# Swapping side chains on a three-helix minibinder for a plant gamma-glutamylcyclotransferase

The target is a putative gamma-glutamylcyclotransferase from Mesangiospermae, a large group of flowering plants; the sequence shown may be one domain of it.

Target sequence: MGSSFTPTPPAPPISNVFVYGSLLADDVVRLLLGRVPPSSPAVLPHYQRFSIKACVYPAIVPAQAKKVNGKVLFGITPPELYILDEFEDVEYERTTADVLLEDGSETLQADIYVWANKTDPNLLGEWDFEEWKLLHMEDFLKMTKAFMEEMELPDSKTGVET

The starting binder is a minibinder of 80 residues.

Starting binder sequence: QEENEDFLTDEEIEELEEKIEKLFEKKAIKLIDDGEDPESVEFELNFAYKFVRKQLRRYKKRRRDPRAILKFVDKLLSLF

Backbone model:
Amino acid sequence: MGSSFTPTPPAPPISNVFVYGSLLADDVVRLLLGRVPPSSPAVLPHYQRFSIKACVYPAIVPAQAKKVNGKVLFGITPPELYILDEFEDVEYERTTADVLLEDGSETLQADIYVWANKTDPNLLGEWDFEEWKLLHMEDFLKMTKAFMEEMELPDSKTGVET
Amino acid sequence: QEENEDFLTDEEIEELEEKIEKLFEKKAIKLIDDGEDPESVEFELNFAYKFVRKQLRRYKKRRRDPRAILKFVDKLLSLF
Repeated sequence: MGSSFTPTPPAPPISNVFVYGSLLADDVVRLLLGRVPPSSPAVLPHYQRFSIKACVYPAIVPAQAKKVNGKVLFGITPPELYILDEFEDVEYERTTADVLLEDGSETLQADIYVWANKTDPNLLGEWDFEEWKLLHMEDFLKMTKAFMEEMELPDSKTGVET
Repeated sequence: QEENEDFLTDEEIEELEEKIEKLFEKKAIKLIDDGEDPESVEFELNFAYKFVRKQLRRYKKRRRDPRAILKFVDKLLSLF
């Protein structure tokens, strides 16, 4: 009677996420993830950031010889990545790209959220983080908090109470 | 062949979405009449509307009655 050993399941993958819009704000990240991960300033080559018509947040699309300044969030867990995917929803596609850390010559892979419609005519003009912080961040935080509270509510009809 | 009626028909869903759009329009008019900048109102309410659509997609995946969205809409619009 032999027994076989099942392999130990692999550890959950840890992700780096490059951010370039509202997630540059630590308060937004804290609302979404419940913590502020370690981060470092970084550059994403061969993309361009745009303002979106009638919208407070930006998008990026591939653009040869352009670059996007932002930062990398380190050590994003699978549950945290799930939250980011739900927050970015269907307007963005998550993909992997190489980013350059500004404090050195290191290149690393990070997940990025790219606008799903690469030829969207509503991508016009420049998006400015400092302007966004001044004009939009307070209301953005209130909306994000409401979304997170609703997202985490148990379903009273089908949920199990704890 | 009629498996799309867990809670609402397609027509009733369209009516719900129209009602939501009218609630947003009414709020925008009120904010502008109260003196807020129309471009800022448009940006902020467009963002809130995207959260409503995100929640509607989540309700569908979780097989939840989509009419519950109206309470969430009221919560979001009350922030303005």

The structures here are computer models, and the verdicts on binding are predictions from scoring those modelled interfaces, not measurements.

In the starting model, the binder meets the target mostly through its helix 2, with help from helix 3 and the chain's end. Greasy binder residues gather around the target's M143: F47 and F51 from helix 2, L76 and L79 from helix 3, and F80 at the tail. F47 also reaches the target's V56, Y57 and F140, while F43 covers A54, C55, V56 and H136.

Around this patch the target is rich in acid, and the binder answers with base. Binder K50 pairs with target E91, R57 with D89, R58 and K61 with E86, R64 with E150, and K75 with E149. One pairing looks awkward: binder E44 sits near target D139, like charge near like.

Each round below tries one or two swaps on the incumbent, the best design so far. Try to guess each answer before reading on.

## R57A and R58K

Both residues sit on the binder's helix 2. In the incumbent, here the starting design, R57 forms a salt bridge with target D89, while R58 forms one with E86 and rests against M151. The swaps cut R57 back to alanine and exchange R58 for lysine. True or false: the double variant is predicted to outperform the incumbent in binding the target.

False; it is predicted to underperform. K58 keeps both the salt bridge with E86 and the contact with M151, but A57 has no steady contact with the target. A likely reason is the lost charge pairing with D89, though the two swaps are not tested apart. The starting design remains the incumbent.

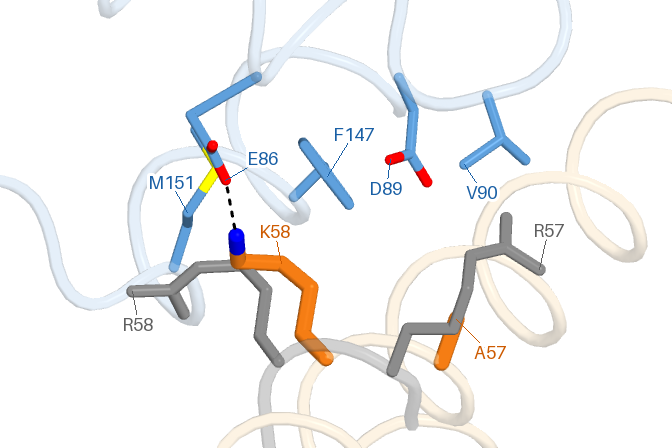
Close-up of R57A and R58K, with the old side chains in gray, the new ones in orange and the target's residues, E86, D89, V90, F147 and M151, in blue. Throughout, dashed lines are the polar contacts of just the one model drawn; the text follows the consensus of the predictions, so the two can differ.

## E42L and Y59W

E42, near the start of helix 2, has no steady contact with the target. Y59, toward the helix's other end, hydrogen-bonds to target E150. The swaps put leucine at 42 and tryptophan at 59. Is this a worse binder after E42L and Y59W than the incumbent is?

No, it is predicted to bind about the same. L42 still finds no steady partner, and W59 only grazes E150, while the binder's R58 now also packs against E86. Perhaps a large aromatic ring at 59 is enough to hold the place of tyrosine, but the pair can't settle that. The incumbent stays.

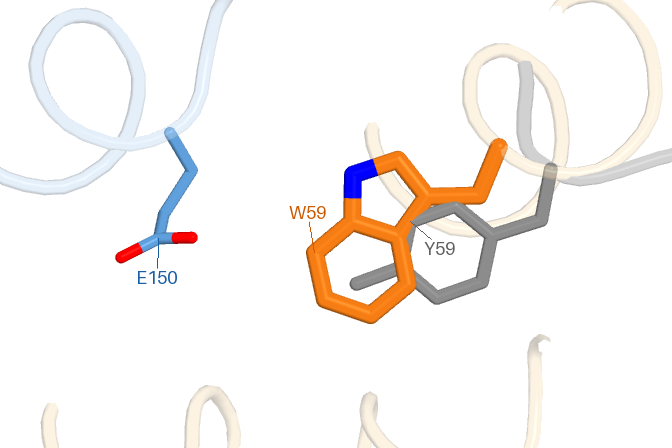
Close-up of Y59W beside the target's E150.

## Q55R

Q55 lies on helix 2, where it packs against the target's F147 and E150. The swap replaces this neutral side chain with a longer, positively charged one, next to an acidic residue. Would Q55R leave the binder binding the target any differently from the incumbent?

Yes, more weakly, by prediction. Yet the contact list looks richer: R55 forms a salt bridge with E150 and hydrogen-bonds to the backbone of F147, and the binder's R62 picks up a hydrogen bond to Y82. The contacts don't explain the loss. What the round does show is that an added salt bridge is no guarantee of a better prediction. The incumbent is unchanged.

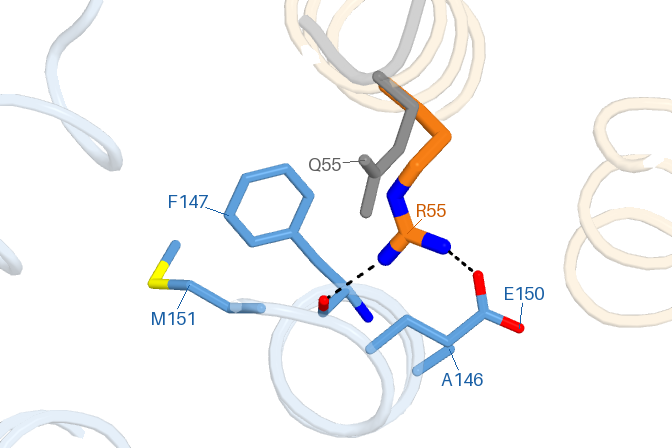
Close-up of Q55R with the target's A146, F147, E150 and M151.

## F47R and Q55N

F47 sits in the middle of the greasy patch, against the target's V56, Y57, F140 and M143. Q55, two helical turns along, packs on F147 and E150. The swaps bring in arginine at 47 and the shorter asparagine at 55. True or false: this variant is predicted to outperform the incumbent.

False; it is expected to underperform by a wide margin. The model no longer places the binder with any confidence, so contacts for R47 and N55 can't be read. A charged side chain is a poor match for so greasy a pocket, which probably contributes, though Q55N changes at the same time. The starting design is still the one to beat.

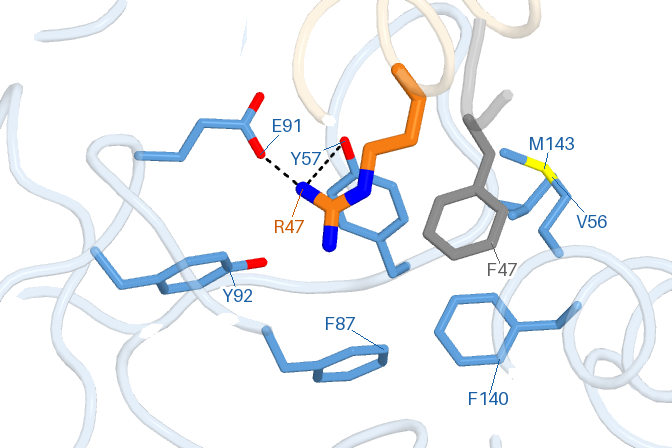
Close-up of F47R with the target's V56, Y57, F87, E91, Y92, F140 and M143.

## R62T and L79F

R62, near the end of helix 2, makes only glancing contact with target D155. L79, on helix 3, packs on K142 and M143. The swaps trade the arginine for a small polar threonine and the leucine for a ring. Is the binder a worse one after R62T and L79F than the incumbent is?

No, it is predicted to bind better. T62 has no steady contact with the target, while F79 keeps K142 and M143 and adds A146. The wider reach of the aromatic ring over a greasy surface may help, but the swaps arrive together and neither can claim the gain. The design carrying both becomes the incumbent.

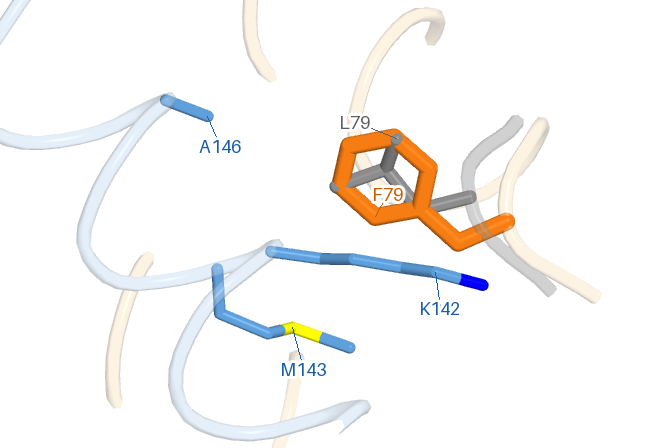
Close-up of L79F with the target's K142, M143 and A146.

## D65I

D65 sits in the loop between helices 2 and 3, just after a run of arginines, and has no steady contact with the target. The swap replaces its negative charge with a greasy isoleucine. Would D65I leave the binder binding the target any differently from the incumbent?

Yes, more weakly, the prediction says. I65 touches nothing on the target either, but contacts change elsewhere: binder R64 loses its salt bridge with E150, F47 loses Y57, and E44 is no longer close to D139. The swap may disturb how the neighboring loop is held, which would be an indirect effect. The incumbent keeps D65.

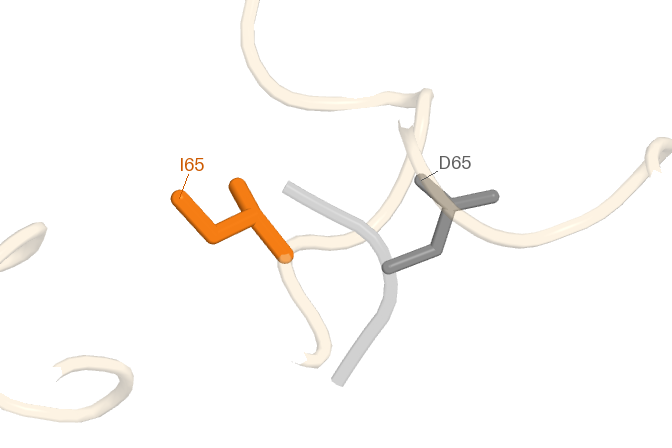
Close-up of D65I, with the old binder laid onto the new pose; no target residue is close enough to be drawn.

## F47Y and Y59A

F47 returns, still packed on the target's V56, Y57, F140 and M143. Y59 hydrogen-bonds to E150 and packs on it. The swaps add a hydroxyl to the first ring and remove the second ring altogether. True or false: the F47Y and Y59A variant is predicted to outperform the incumbent.

False; it is predicted to underperform. Y47 keeps all four of its partners, while A59 loses its steady contact with the target. The missing contact at E150 is the visible difference, but with two swaps made at once the blame can't yet be assigned. The incumbent stands.

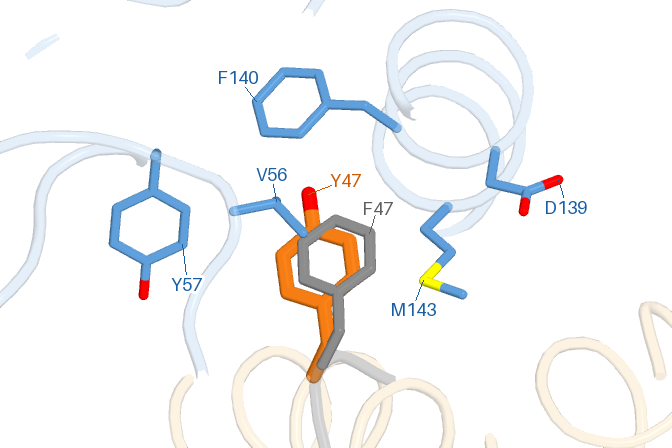
Close-up of F47Y with the target's V56, Y57, D139, F140 and M143.

## Q55H and D65W

In the incumbent, Q55 packs on target F147 and E150 and hydrogen-bonds to the backbone of F147. D65, in the loop, has no steady target contact. The swaps bring in histidine at 55 and a bulky tryptophan at 65. Is this a worse binder after Q55H and D65W than the incumbent is?

Yes, it is predicted to bind much worse. H55 still packs on F147 and E150 but loses the hydrogen bond, and W65 gains no steady contact. The binder's R64 also loses its salt bridge with E150. Those lost polar contacts may matter, though the pair hides how much each swap contributes. Neither is carried forward.

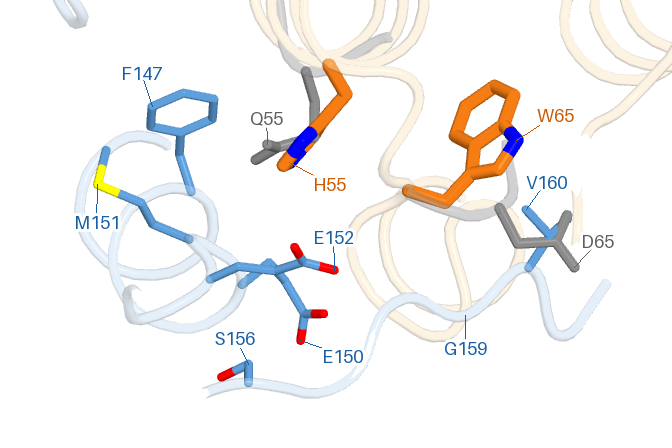
Close-up of Q55H and D65W with the target's F147, E150, M151, E152, S156, G159 and V160.

## D65S

Here D65 changes alone, to serine: small and polar, but without the charge. As before, the aspartate it replaces has no steady contact with the target. Would D65S leave the binder binding the target any differently from the incumbent?

Yes, more weakly, by prediction. S65 has no steady target contact, and no other contact is seen to change, so the interface itself doesn't explain the drop. Isoleucine, tryptophan and serine all remove the negative charge, so one inference is that D65 helps by offsetting the arginines beside it within the binder. The incumbent keeps its aspartate.

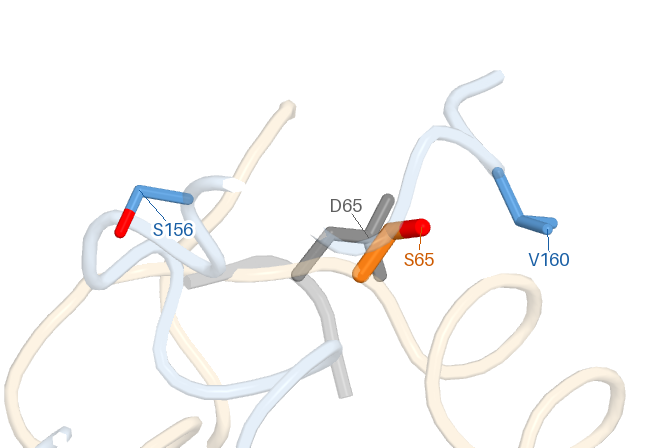
Close-up of D65S with the target's S156 and V160.

## F43I and F72Y

F43, early in helix 2, packs on the target's A54, C55, V56 and H136. F72, on helix 3, packs on A146, F147 and E150. The swaps trim the first to isoleucine and give the second a hydroxyl. True or false: this variant is predicted to outperform the incumbent.

True; it is predicted to outperform it. This comes despite a shorter contact list: I43 keeps only A54, and Y72 keeps A146 and E150 but not F147. The contacts don't explain the gain, and the two swaps can't be separated. Both are carried forward in the new incumbent.

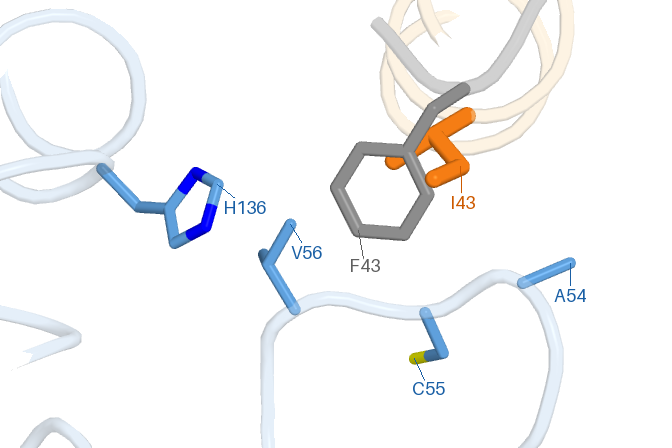
Close-up of F43I with the target's A54, C55, V56 and H136.

## K61P and F80W

K61, near the end of helix 2, forms a salt bridge with target E86. F80, the binder's last residue, packs on M143. The swaps put proline at 61 and a larger ring at 80. Is the binder a worse one after K61P and F80W than the incumbent is?

Yes, much worse, according to the prediction. The whole pose shifts. P61 barely brushes M151, W80 has no steady contact, and the binder's A48 and F51 lose M143 and F87 respectively. F51 does gain F140, and R58 finds L32. Proline is known to disrupt helices and carries no charge to offer E86, so it is a plausible culprit, but F80W is not cleared. The incumbent stays.

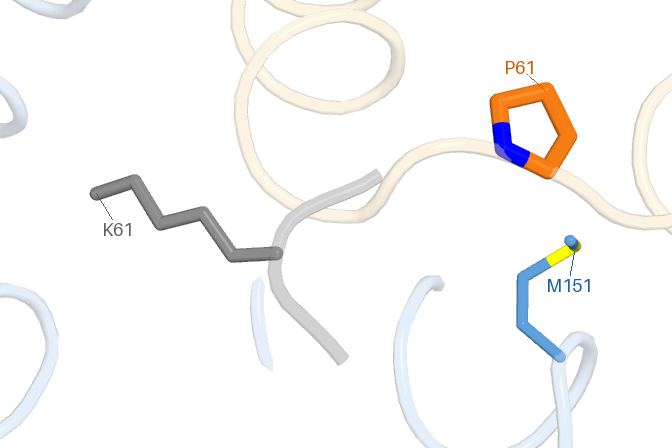
Close-up of K61P, with the old binder laid onto the new pose, and the target's M151.

## R58L and R64P

R58 forms a salt bridge with target E86 and packs on E86, F147 and M151. R64, in the loop, forms a salt bridge with E150. The swaps replace both arginines with uncharged residues, leucine and proline. Would they leave the binder binding the target any differently from the incumbent?

Yes, more weakly, by prediction. L58 still packs on the same three residues, and binder K54 gains contact with F87, but both salt bridges are gone. Giving up two positive charges facing an acidic surface is the likely cost, shared between the swaps in unknown proportion. Both arginines stay.

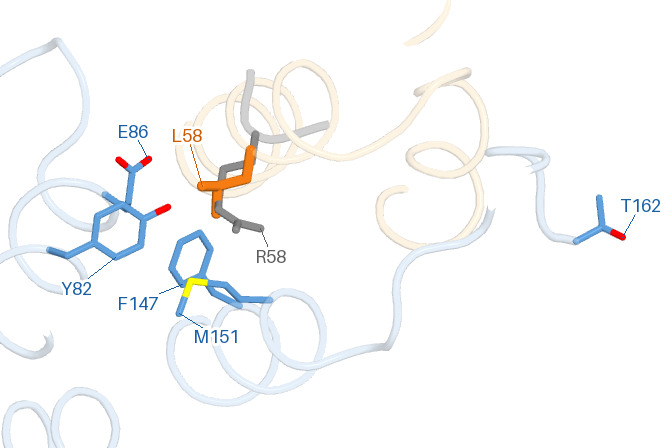
Close-up of R58L with the target's Y82, E86, F147, M151 and T162.

## Y59A

Now Y59 is swapped for alanine on its own. In the incumbent the tyrosine both hydrogen-bonds to target E150 and packs on it. True or false: the Y59A variant is predicted to outperform the incumbent.

False; it is predicted to underperform by a large margin. A59 has no steady contact with the target, and this time no second swap shares the blame. Alanine is too small to replace the ring and has no polar group in its side chain, so the lost contact with E150 is a reasonable explanation. Y59 remains.

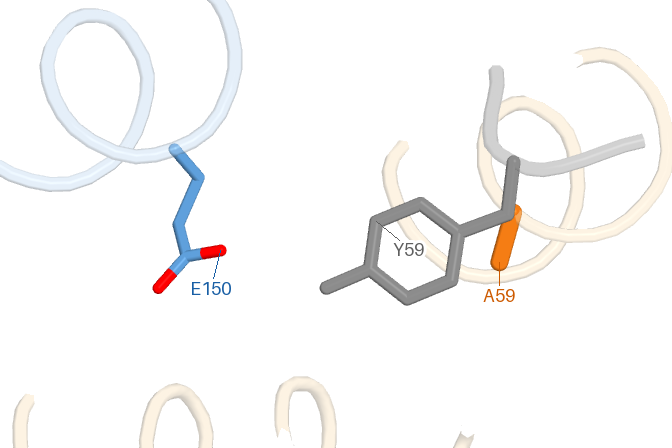
Close-up of Y59A beside the target's E150.

## F7Y

F7 lies in the loop near the binder's start, with no steady contact with the target. The swap to tyrosine keeps the ring and adds a hydroxyl. Is this a worse binder after F7Y than the incumbent is?

No, it is predicted to bind about the same. Y7 makes no steady target contact either, which fits a small change away from the working interface. The incumbent is kept as it is.

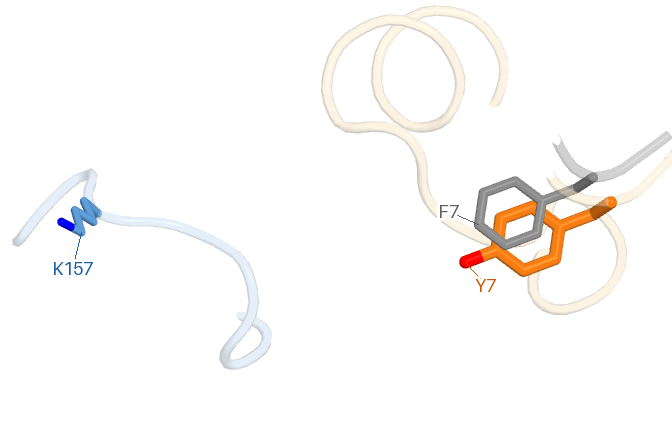
Close-up of F7Y with the target's K157.

## A48V

A48 sits on helix 2 beside F47 and packs on target M143. The swap to valine adds a little greasy bulk. Would A48V leave the binder binding the target any differently from the incumbent?

Yes, more strongly, the prediction says. V48 still packs on M143, and binder F80 now reaches D139. Q55 loses both its packing on F147 and its hydrogen bond to that residue's backbone, so the gain isn't simply a matter of more contacts. A fuller greasy side chain against M143 is the likeliest reason. V48 joins the incumbent.

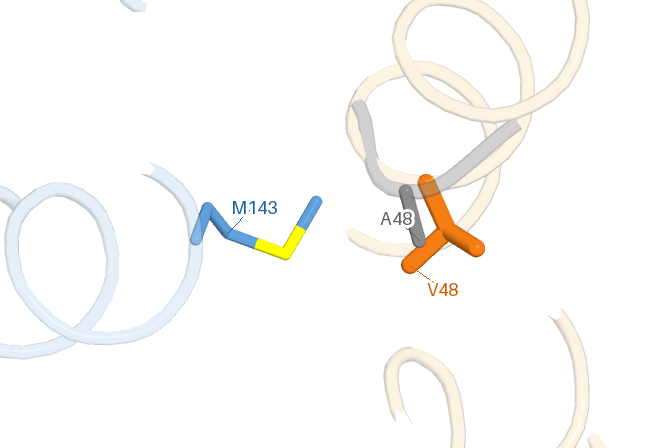
Close-up of A48V beside the target's M143.

## K54R and F79W

K54, on helix 2, hydrogen-bonds to the backbone of target F87 and packs on D89 and F147. F79, on helix 3, packs on K142, M143 and A146. The swaps keep the charge at 54 and enlarge the ring at 79. True or false: this variant is predicted to outperform the incumbent.

False; it is expected to fall far short. On paper, R54 gains a salt bridge with E91 and a hydrogen bond to Y57, keeps F87 and D89, and loses only F147. W79 keeps all three partners. The contacts don't account for so large a drop; the extra bulk of tryptophan may fit poorly, but that is a guess. The incumbent keeps K54 and F79.

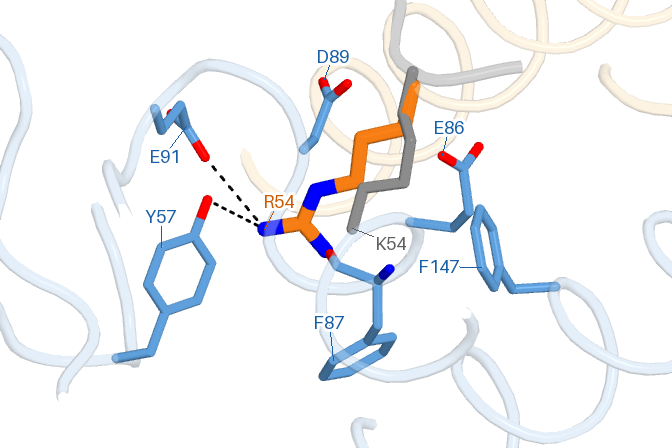
Close-up of K54R with the target's Y57, E86, F87, D89, E91 and F147.

## R63G

R63 sits in the loop after helix 2, without steady contact with the target. Glycine removes its entire side chain. Is the binder a worse one after R63G than the incumbent is?

No, it is predicted to bind about the same. G63 touches nothing, as expected, while binder K54 gains packing on F87 and R58 a hydrogen bond to Y82. Those additions bring no predicted benefit. This arginine, unlike its neighbor R64, has no acidic partner on the target to lose. The incumbent is unchanged.

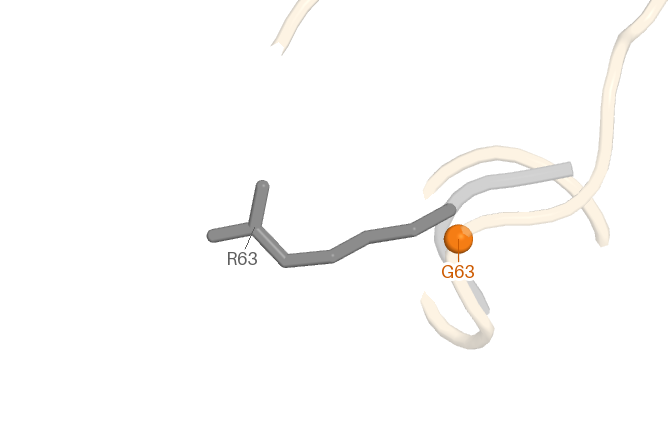
Close-up of R63G; no target residue is close enough to be drawn.

## K61R

K61, on helix 2, forms a salt bridge with target E86. The swap to arginine exchanges one positive side chain for another. Would K61R leave the binder binding the target any differently from the incumbent?

No, essentially no differently, by prediction. R61 keeps the salt bridge with E86, and binder R58 also packs on that residue. The likely reason is that the charge, which both side chains carry, is what counts here. The incumbent keeps K61.

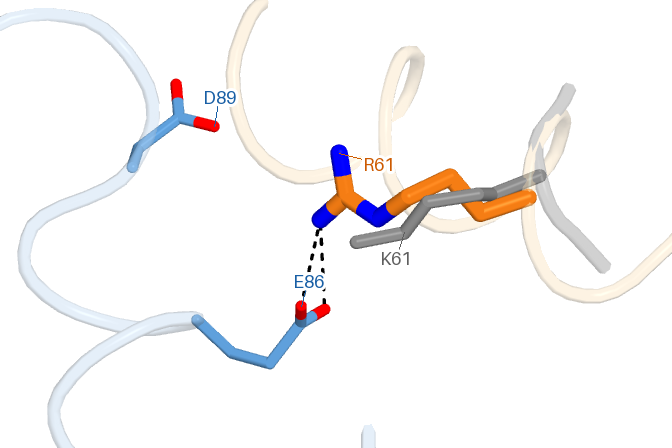
Close-up of K61R with the target's E86 and D89.

## The best design

The best design overall is the incumbent that came out of A48V. It differs from the start by five swaps: F43I, A48V, R62T, F72Y and L79F. It is predicted to bind far better than the starting design, with a confidently modelled interface.

Final binder sequence: QEENEDFLTDEEIEELEEKIEKLFEKKAIKLIDDGEDPESVEIELNFVYKFVRKQLRRYKKTRRDPRAILKYVDKLLSFF

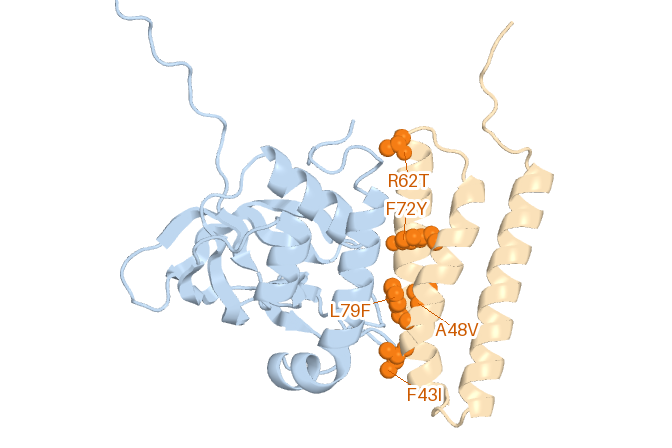
The whole final complex, with the target in pale blue, the binder in pale orange and the side chains that differ from the start as orange spheres.

## What this target wants from a binder

The predictions favor a greasy center. Around target M143, they favor phenylalanine at binder positions 47 and 79 and valine at 48. Only the valine is backed by a swap made alone; F79 arrives with R62T. Arginine at 47 coincides with a collapse of the modelled pose, but alongside Q55N. Isoleucine at 43 and tyrosine at 72 are favored as a pair.

Around that center, the predictions favor positive charge facing the target's acids: R57 for D89, R58 and K61 for E86, and R64 for E150. At 61, lysine and arginine do equally well. The rounds that remove charge at the other three positions all do worse, though always with a second swap present.

Position 59 wants a large aromatic side chain near E150. Alanine alone is costly, while tryptophan, tested with E42L, holds level.

Some positions reward restraint. Q55 is best left as glutamine: arginine alone does worse despite its new salt bridge, and histidine and asparagine appear only in losing pairs. D65 is best left as aspartate, though it never touches the target. Positions 7 and 63 tolerate the swaps tried.

What to avoid, then, is charge in the greasy center, lost charge at the acidic rim, and proline near the end of helix 2, the last with some doubt because F80W came with it. Above all, a longer list of contacts is not in itself a sign of a better binder.